The target is a type II toxin-antitoxin system RelE/ParE family toxin from a Gemmatimonadales bacterium.

Target sequence: MARRGTGAANGYAGPPVRALGRGPQPPTERWLAVTVRFRREAVTDVALARDWYDAQSAGLGDAFMDSLEGTVDLIAALPEAFPEIAEGLRRALLGRFPYALYYRLAGGGIDVIACLHTRQSPSRWHGRP

Starting binder sequence: MTKKEIKERLLKLVKKYLEKLGLFKSGEGEELYNQFKEDLDDYSPDDDDDDDVDDFLKVVKKLYFQFKKKVRKYKKKKKKKKKQ

The two are predicted to dock like this:
């Protein structure tokens, strides 16, 4: 079990990304001294995608969540390396699945705004605070 | 961001991932880390070529997901042996 440490990089003890949308909203997750938060709409995006894939084939929702978790790991490790698609907004593709994470760098952390199918209009995230 | 900086952050990520799971100092954990490092070094072209960063990130993503899959398989096998 990971220990929780105040301000320490190795003090990670937040709930896993896999728990998004399965109960009370997870607290801020901390990776490699970078805090990652999911906005309410992004949590809903993830839950809908996971549930849709589960309905298509058993285990497919878990595979989607594995891809999401790994992509979040990479965003946390490399927050500035993914393409900026609009002012301050970056996009990281999931790879195996036609979905992308949309995020901003804010206050030394990462704010995940949306998780949308790559054919969905980018304007769907413009109205999100 | 240079390819060298990306490699350094990836190795830190992998190390912390194994530490979180209690696997970093185990023999199998060290082997997983060393294999990842070797694979990453084999794909590490000239560090001064910033034009290829997007292509390098595709390789990095692939290697990281392969690494995580190997760790998950190892954990599943240990759980099954434990129940016998």
């Amino acid at each position: 079990m990971a220990r929780r440490g105040t301000g320490a990089a190795n003090g990670y003890a937040g709930p896993p990304v896999r728990a998004l949308g399965r109960g009370p909203q997870p607290p801020t997750e901390r990776w490699l001294a970078v805090t990652v938060r999911f906005r309410r709409e992004a949590v809903t995006d993830v839950a809908l995608a996971r549930d849709w894939y589960d309905a298509q084939s058993a285990g497919l929702g878990d595979a989607f969540m594995d891809s999401l978790e790994g992509t979040v790991d990479l965003i946390a490790a490399l927050p500035e390396a993914f393409p900026e698609i609009a002012e301050g907004l970056r996009r990281a593709l999931l790879g195996r699945f036609p979905y992308a994470l949309y995020y901003r760098l804010a206050g030394g952390g990462i704010d995940v705004i949306a998780c949308l199918h790559t054919r969905q209009s980018p304007s769907r995230w413009h109205g999100r605070p | 961001m240079t390819k060298k900086e990306i490699k350094e952050r990836l190795l830190k990520l992998v190390k912390k991932y194994l530490e979180k799971l209690g696997l970093f100092k185990s023999g199998e954990g060290e082997e997983l880390y060393n294999q990842f490092k070797e694979d990453l070094d084999d794909y590490s072209p000239d560090d001064d070529d910033d034009d290829d960063v997007d292509d390098f990130l595709k390789v990095v993503k692939k290697l990281y997901f392969q690494f995580k899959k190997k760790v998950r398989k190892y954990k599943k096998k240990k759980k099954k042996k434990k129940k016998q």

All structures and binding effects described here were predicted by computation, not measured.

The first round added K20E and K68R to the binder, and binding was predicted to tighten. In helix 1, Lys20 had rested against target Tyr12 and Trp31, whereas Glu20 found no lasting partner. In helix 3, Lys68 had formed salt bridges with target Glu69 and Asp73. Arg68 kept these, packed against target Glu69 and Gly70, and hydrogen-bonded to the backbone of target Asp66. Arginine's broad, charged tip can serve several acceptors at once, which plausibly suited this acidic helix, although the swaps were not tested separately. Both were carried forward in what became the current lead.

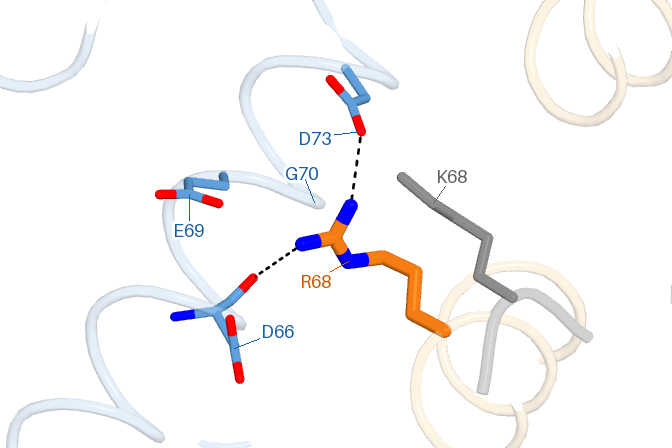
K68R beside target Asp66, Glu69, Gly70 and Asp73, with the old side chain in gray, the new one in orange and target residues in blue. Throughout, dashed lines are the polar contacts of just the one model drawn; some don't hold up in repeat predictions, and the text doesn't count them.

The R9Q variant's affinity was estimated to be close to that of the current lead. Arg9, in binder helix 1, had hydrogen-bonded to the backbone of target Ala77 and leaned on target Leu78. Gln9 kept only the packing, while binder Leu13 gained contact with target Ala77. The hydrogen bond and the charge thus seemed dispensable, but the swap offered no advantage and was left behind.

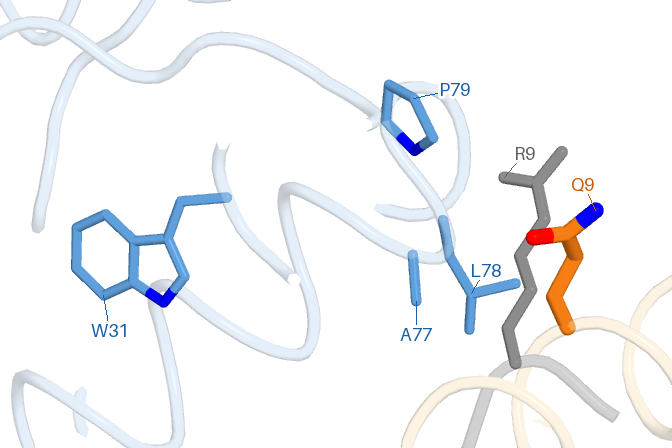
R9Q with target Trp31, Ala77, Leu78 and Pro79.

In round three, the predicted effect of F65N was a reduction in binding. The binder's Phe65 had lain across target Ser67, Gly70, Thr71 and Leu74, and Asn65 held on to none of them. Glycine leaves a helix surface open for a flat ring to cover, and a short polar amide was probably a poor substitute.

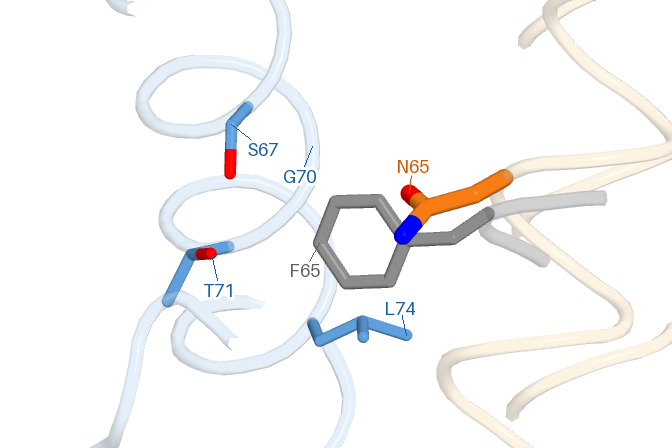
F65N with target Ser67, Gly70, Thr71 and Leu74.

Introducing R68K and R72V together was expected to make binding far weaker. Binder Lys68 retained the salt bridges to target Glu69 and Asp73 but lost arginine's packing and backbone hydrogen bond. Further along helix 3, Val72 could not replace the salt bridge from Arg72 to target Asp66. The binder shifted and gained contacts through its N-terminal region, evidently too little to compensate. Losing hold of target Asp66 was a likely cause, though the cost could not be divided between the swaps.

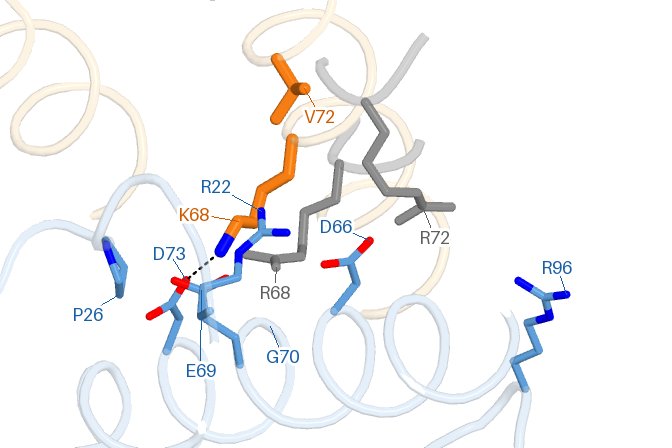
R68K and R72V with target Asp66, Glu69, Gly70, Asp73 and Arg96.

With E20F and R68F, estimated affinity fell far below that of the current lead. Unlike Glu20, the binder's Phe20 reached the target, packing on Gln25, Pro26 and Pro27. Phe68 lay against target Asp66 and Gly70 but could form neither salt bridges nor the backbone hydrogen bond. The new hydrophobic contacts apparently could not stand in for charge pairing.

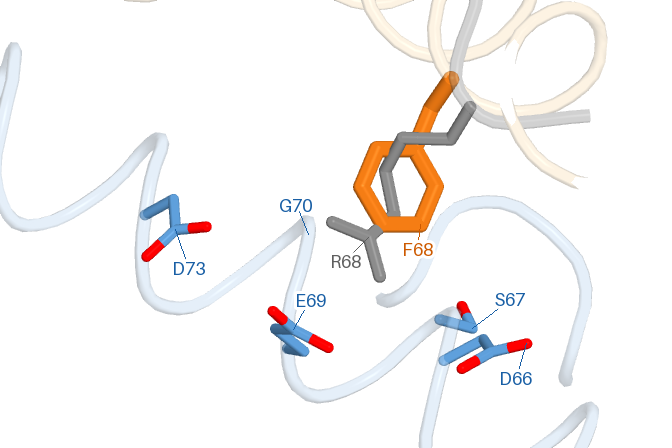
R68F with target Asp66, Ser67, Glu69, Gly70 and Asp73.

The computed effect of L10A, in round six, was neutral. Shortening this helix 1 side chain removed its contact with target Leu78, while binder Leu13 picked up target Ala77. Binder Met1, Ile6 and Arg9 also touched that leucine, which may explain why Leu10 could be spared. The current lead stayed as it was.

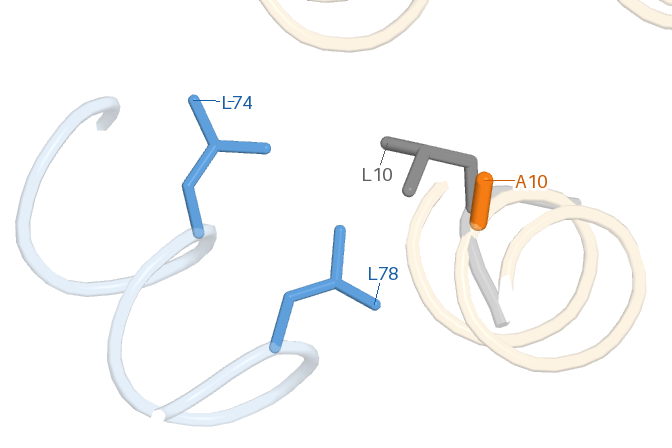
L10A with target Leu74 and Leu78.

Making R68F on its own was predicted to weaken binding. The ring again traded arginine's polar bonds for packing on target Asp66 and Gly70. The disturbance spread: binder Tyr64 lost its hydrogen bond to target Asp73, binder Tyr17 formed one instead, and binder Leu10 and Lys61 lost their packing. This isolated a cost of replacing Arg68. The drop was smaller than in round five, suggesting that Phe20 had done harm there despite its added contacts.

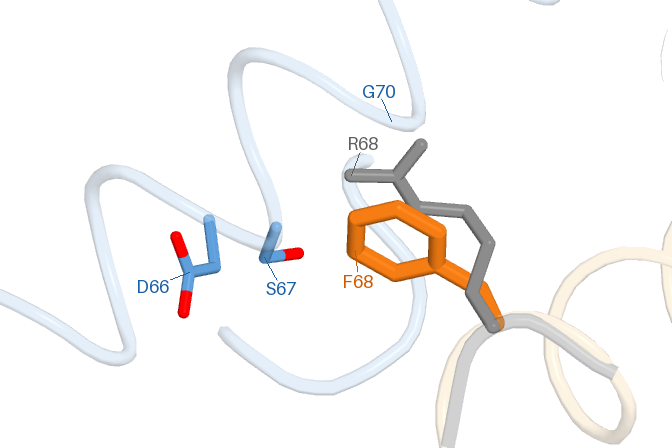
R68F with target Asp66, Ser67 and Gly70, the old binder superposed on the new pose.

The K16E variant's modelled affinity was about level with that of the current lead. Lys16, in binder helix 1, had only grazed target Leu32, and Glu16 made no persistent contact. Even a charge reversal mattered little, presumably because this position lay at the rim of the interface. The swap was not kept.

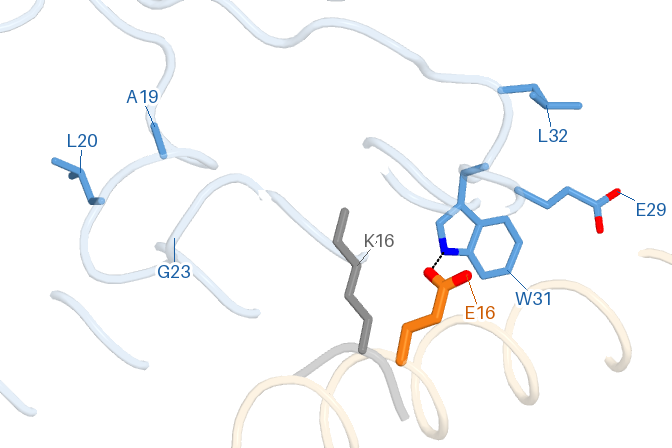
K16E with target Glu29, Trp31 and Leu32.

In round nine, the predicted effect of R68Q was a large reduction in binding. Binder Gln68 hydrogen-bonded to target Asp73, but the salt bridges, the packing and the bond to the backbone of target Asp66 all disappeared. Binder Leu10 also left target Leu78. Polarity alone seemed insufficient here, with the acidic patch calling for positive charge and reach.

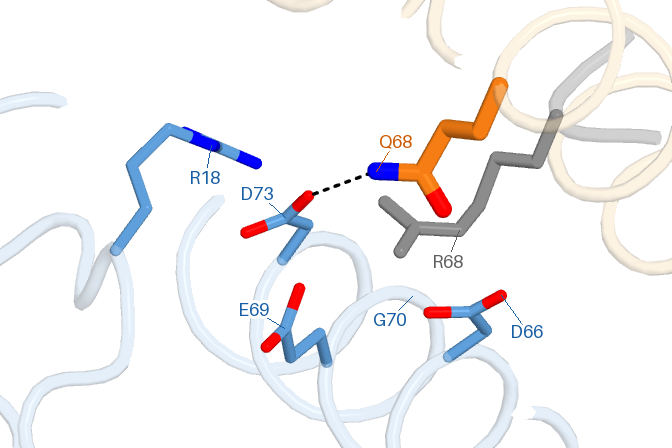
R68Q with target Asp66, Glu69, Gly70 and Asp73.

Adding L13N and K16S was expected to loosen binding greatly. Binder Leu13 had packed against target Asp73. In a shifted pose, Asn13 instead met target Phe82, Ala92 and Leu93, hydrogen-bonding to the backbone of the last, while Ser16 bonded to target Arg91. Binder Met1, Arg9 and Leu10 all came away from target Leu78. Since position 16 had tolerated glutamate, the loss of leucine was the likelier culprit, though this pair could not establish that.

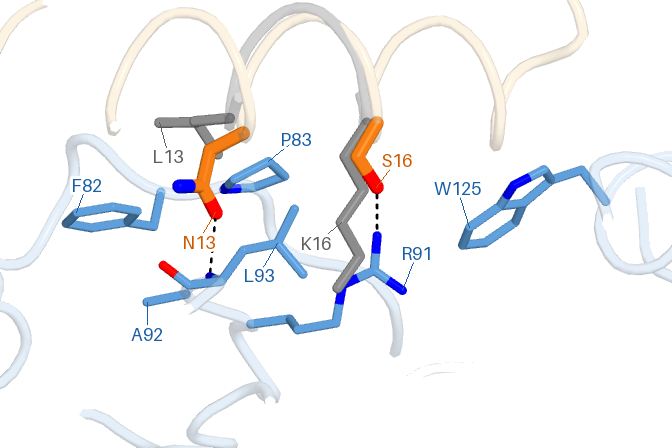
L13N and K16S with target Phe82, Arg91, Ala92 and Leu93, the old binder superposed on the new pose.

The L13K variant's affinity was estimated to be much lower than that of the current lead. A lysine near target Asp73 might look attractive, yet binder Lys13 formed no salt bridge and simply packed on target Asp73 and Ala77. The contacts did not explain so large a loss. One possibility is that a charge was being buried where a nonpolar side chain fitted better.

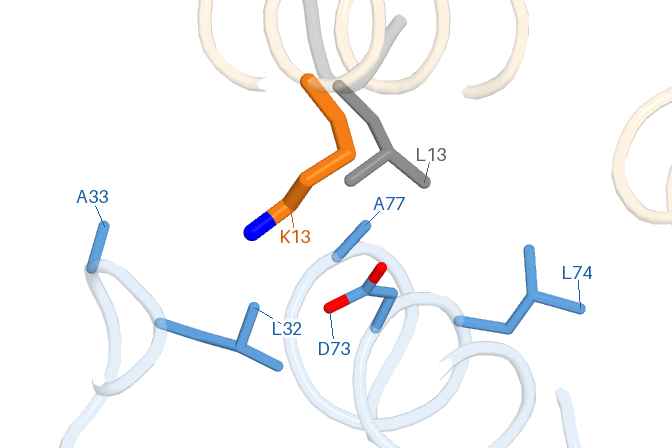
L13K with target Leu32, Asp73, Leu74 and Ala77.

For K16M with R68I, the computed effect was a steep reduction in binding. Binder Met16 reached target Trp31, but Ile68, short and uncharged, kept none of arginine's interactions. The binder moved, separating its Lys61 from target Leu74 and its Phe65 from target Ser67. The result fitted the earlier losses at position 68, although methionine's share was unknown.

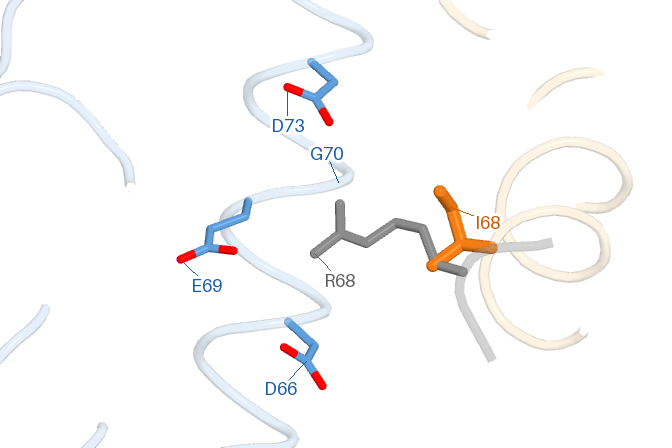
R68I with target Asp66, Glu69, Gly70 and Asp73.

In round thirteen, combining R9T and K16S was predicted to make binding far weaker. The binder adopted a different pose, with Thr9 against target Leu74 rather than Ala77 and Leu78, and Ser16 without a regular partner. Each position had accepted another swap, so the result was hard to assign. Threonine and serine both favor helices less than the residues they replaced, and together they may have unsettled helix 1.

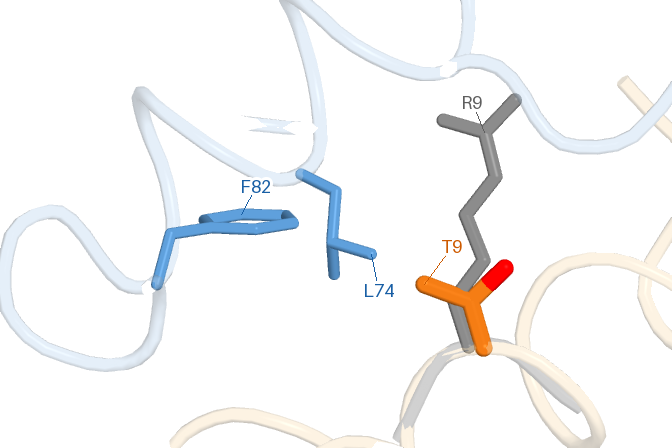
R9T with target Leu74 and Phe82, the old binder superposed on the new pose.

The variant carrying L13I and K61M had a lower estimated affinity than the current lead. Binder Ile13 touched target Trp31 and Ala77 as well as Asp73, and Met61, in helix 3, packed on target Leu74 and Phe82 just as Lys61 had. Binder Lys12 gained contacts too, but binder Tyr64 stopped packing on target Asp73. Isoleucine's branching near the backbone may have altered the fit, though neither swap could be singled out.

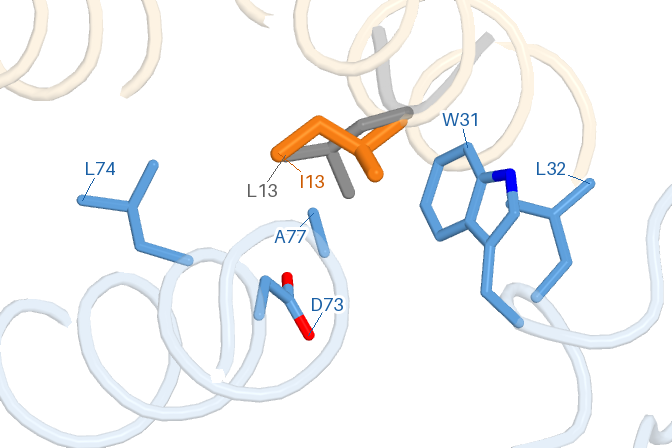
L13I with target Trp31, Leu32, Asp73, Leu74 and Ala77.

The predicted effect of I6M was an improvement in binding. Like Ile6, the binder's Met6 packed on target Leu78, and across in helix 3, Leu57 gained contact with target Phe82. The longer, more flexible side chain may have let the binder settle more closely against this hydrophobic loop. The swap was carried forward, and the variant became the current lead.

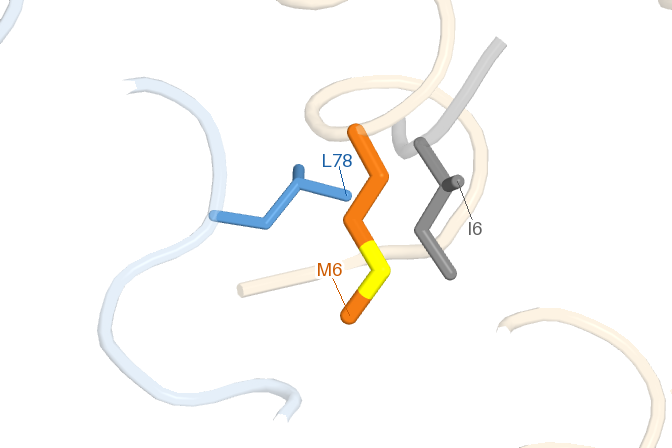
I6M with target Leu78.

Adding Y64K and R68Q was expected to weaken binding severely, and the variant could not be placed on the target with confidence. Binder Tyr64 had covered target Gly70, Asp73 and Leu74 and hydrogen-bonded to Asp73, while Arg68 had formed salt bridges with target Asp66, Glu69 and Asp73. Removing both probably stripped the center of the interface. R68Q had already been very costly alone, so tyrosine's own contribution remained uncertain.

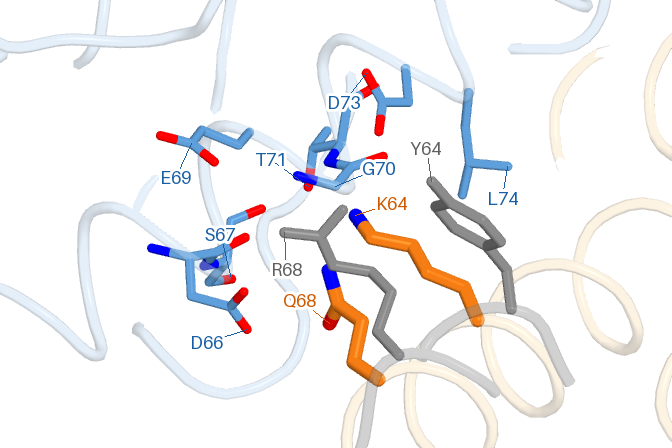
Y64K and R68Q with target Asp66, Glu69, Gly70, Asp73 and Leu74, the variant superposed on the earlier design's pose.

With R9H and F65Y, estimated affinity was lower than that of the current lead. Binder His9 preserved the hydrogen bond to the backbone of target Ala77 but packed on target Trp31 instead of Leu78. Tyr65 lost the hold that Phe65 had on target Ser67 and Gly70. Its extra hydroxyl may have fitted poorly, echoing the polar swap in round three, but histidine could also have contributed.

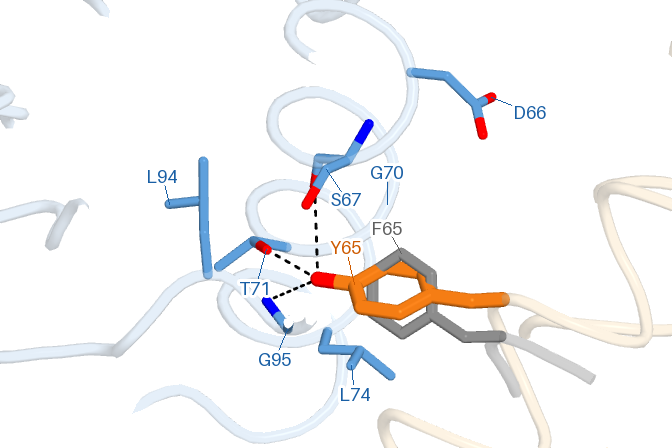
F65Y with target Ser67, Gly70, Thr71 and Leu74.

The best design overall carried I6M, K20E and K68R. It was predicted to bind more tightly than the starting binder, and its interface was modelled with confidence.

Final binder sequence: MTKKEMKERLLKLVKKYLEELGLFKSGEGEELYNQFKEDLDDYSPDDDDDDDVDDFLKVVKKLYFQFRKKVRKYKKKKKKKKKQ

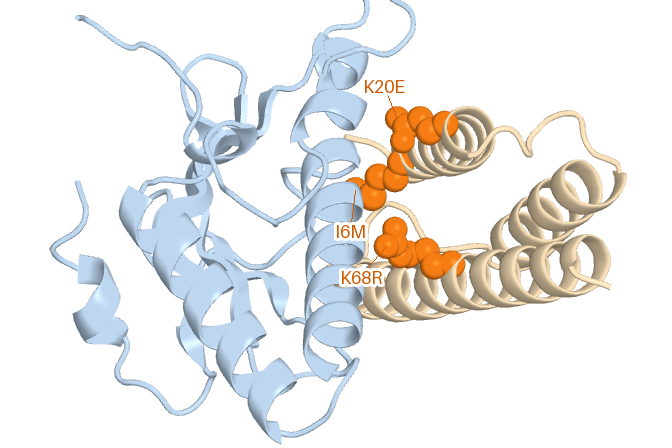
The whole final complex, with the target in pale blue, the binder in pale orange and the side chains changed from the start as orange spheres.

The predictions favored a binder that met the target's acidic Asp66, Glu69 and Asp73 with long, positively charged side chains: above all arginine at position 68, apparently supported by Arg72. Beside these, they favored flat rings over target Gly70, with Phe65 and, less certainly, Tyr64. Leucine was preferred at binder position 13, while Met6 and Leu57 supplied nonpolar cover for the target loop bearing Leu78, Ala81 and Phe82. Binder positions 9, 10 and 16 each tolerated a single swap, although paired changes involving 9 or 16 fared poorly. The predictions argued against uncharged residues at 68, polar ones at 65, lysine at 13, and trading the central interactions for new contacts at the rim.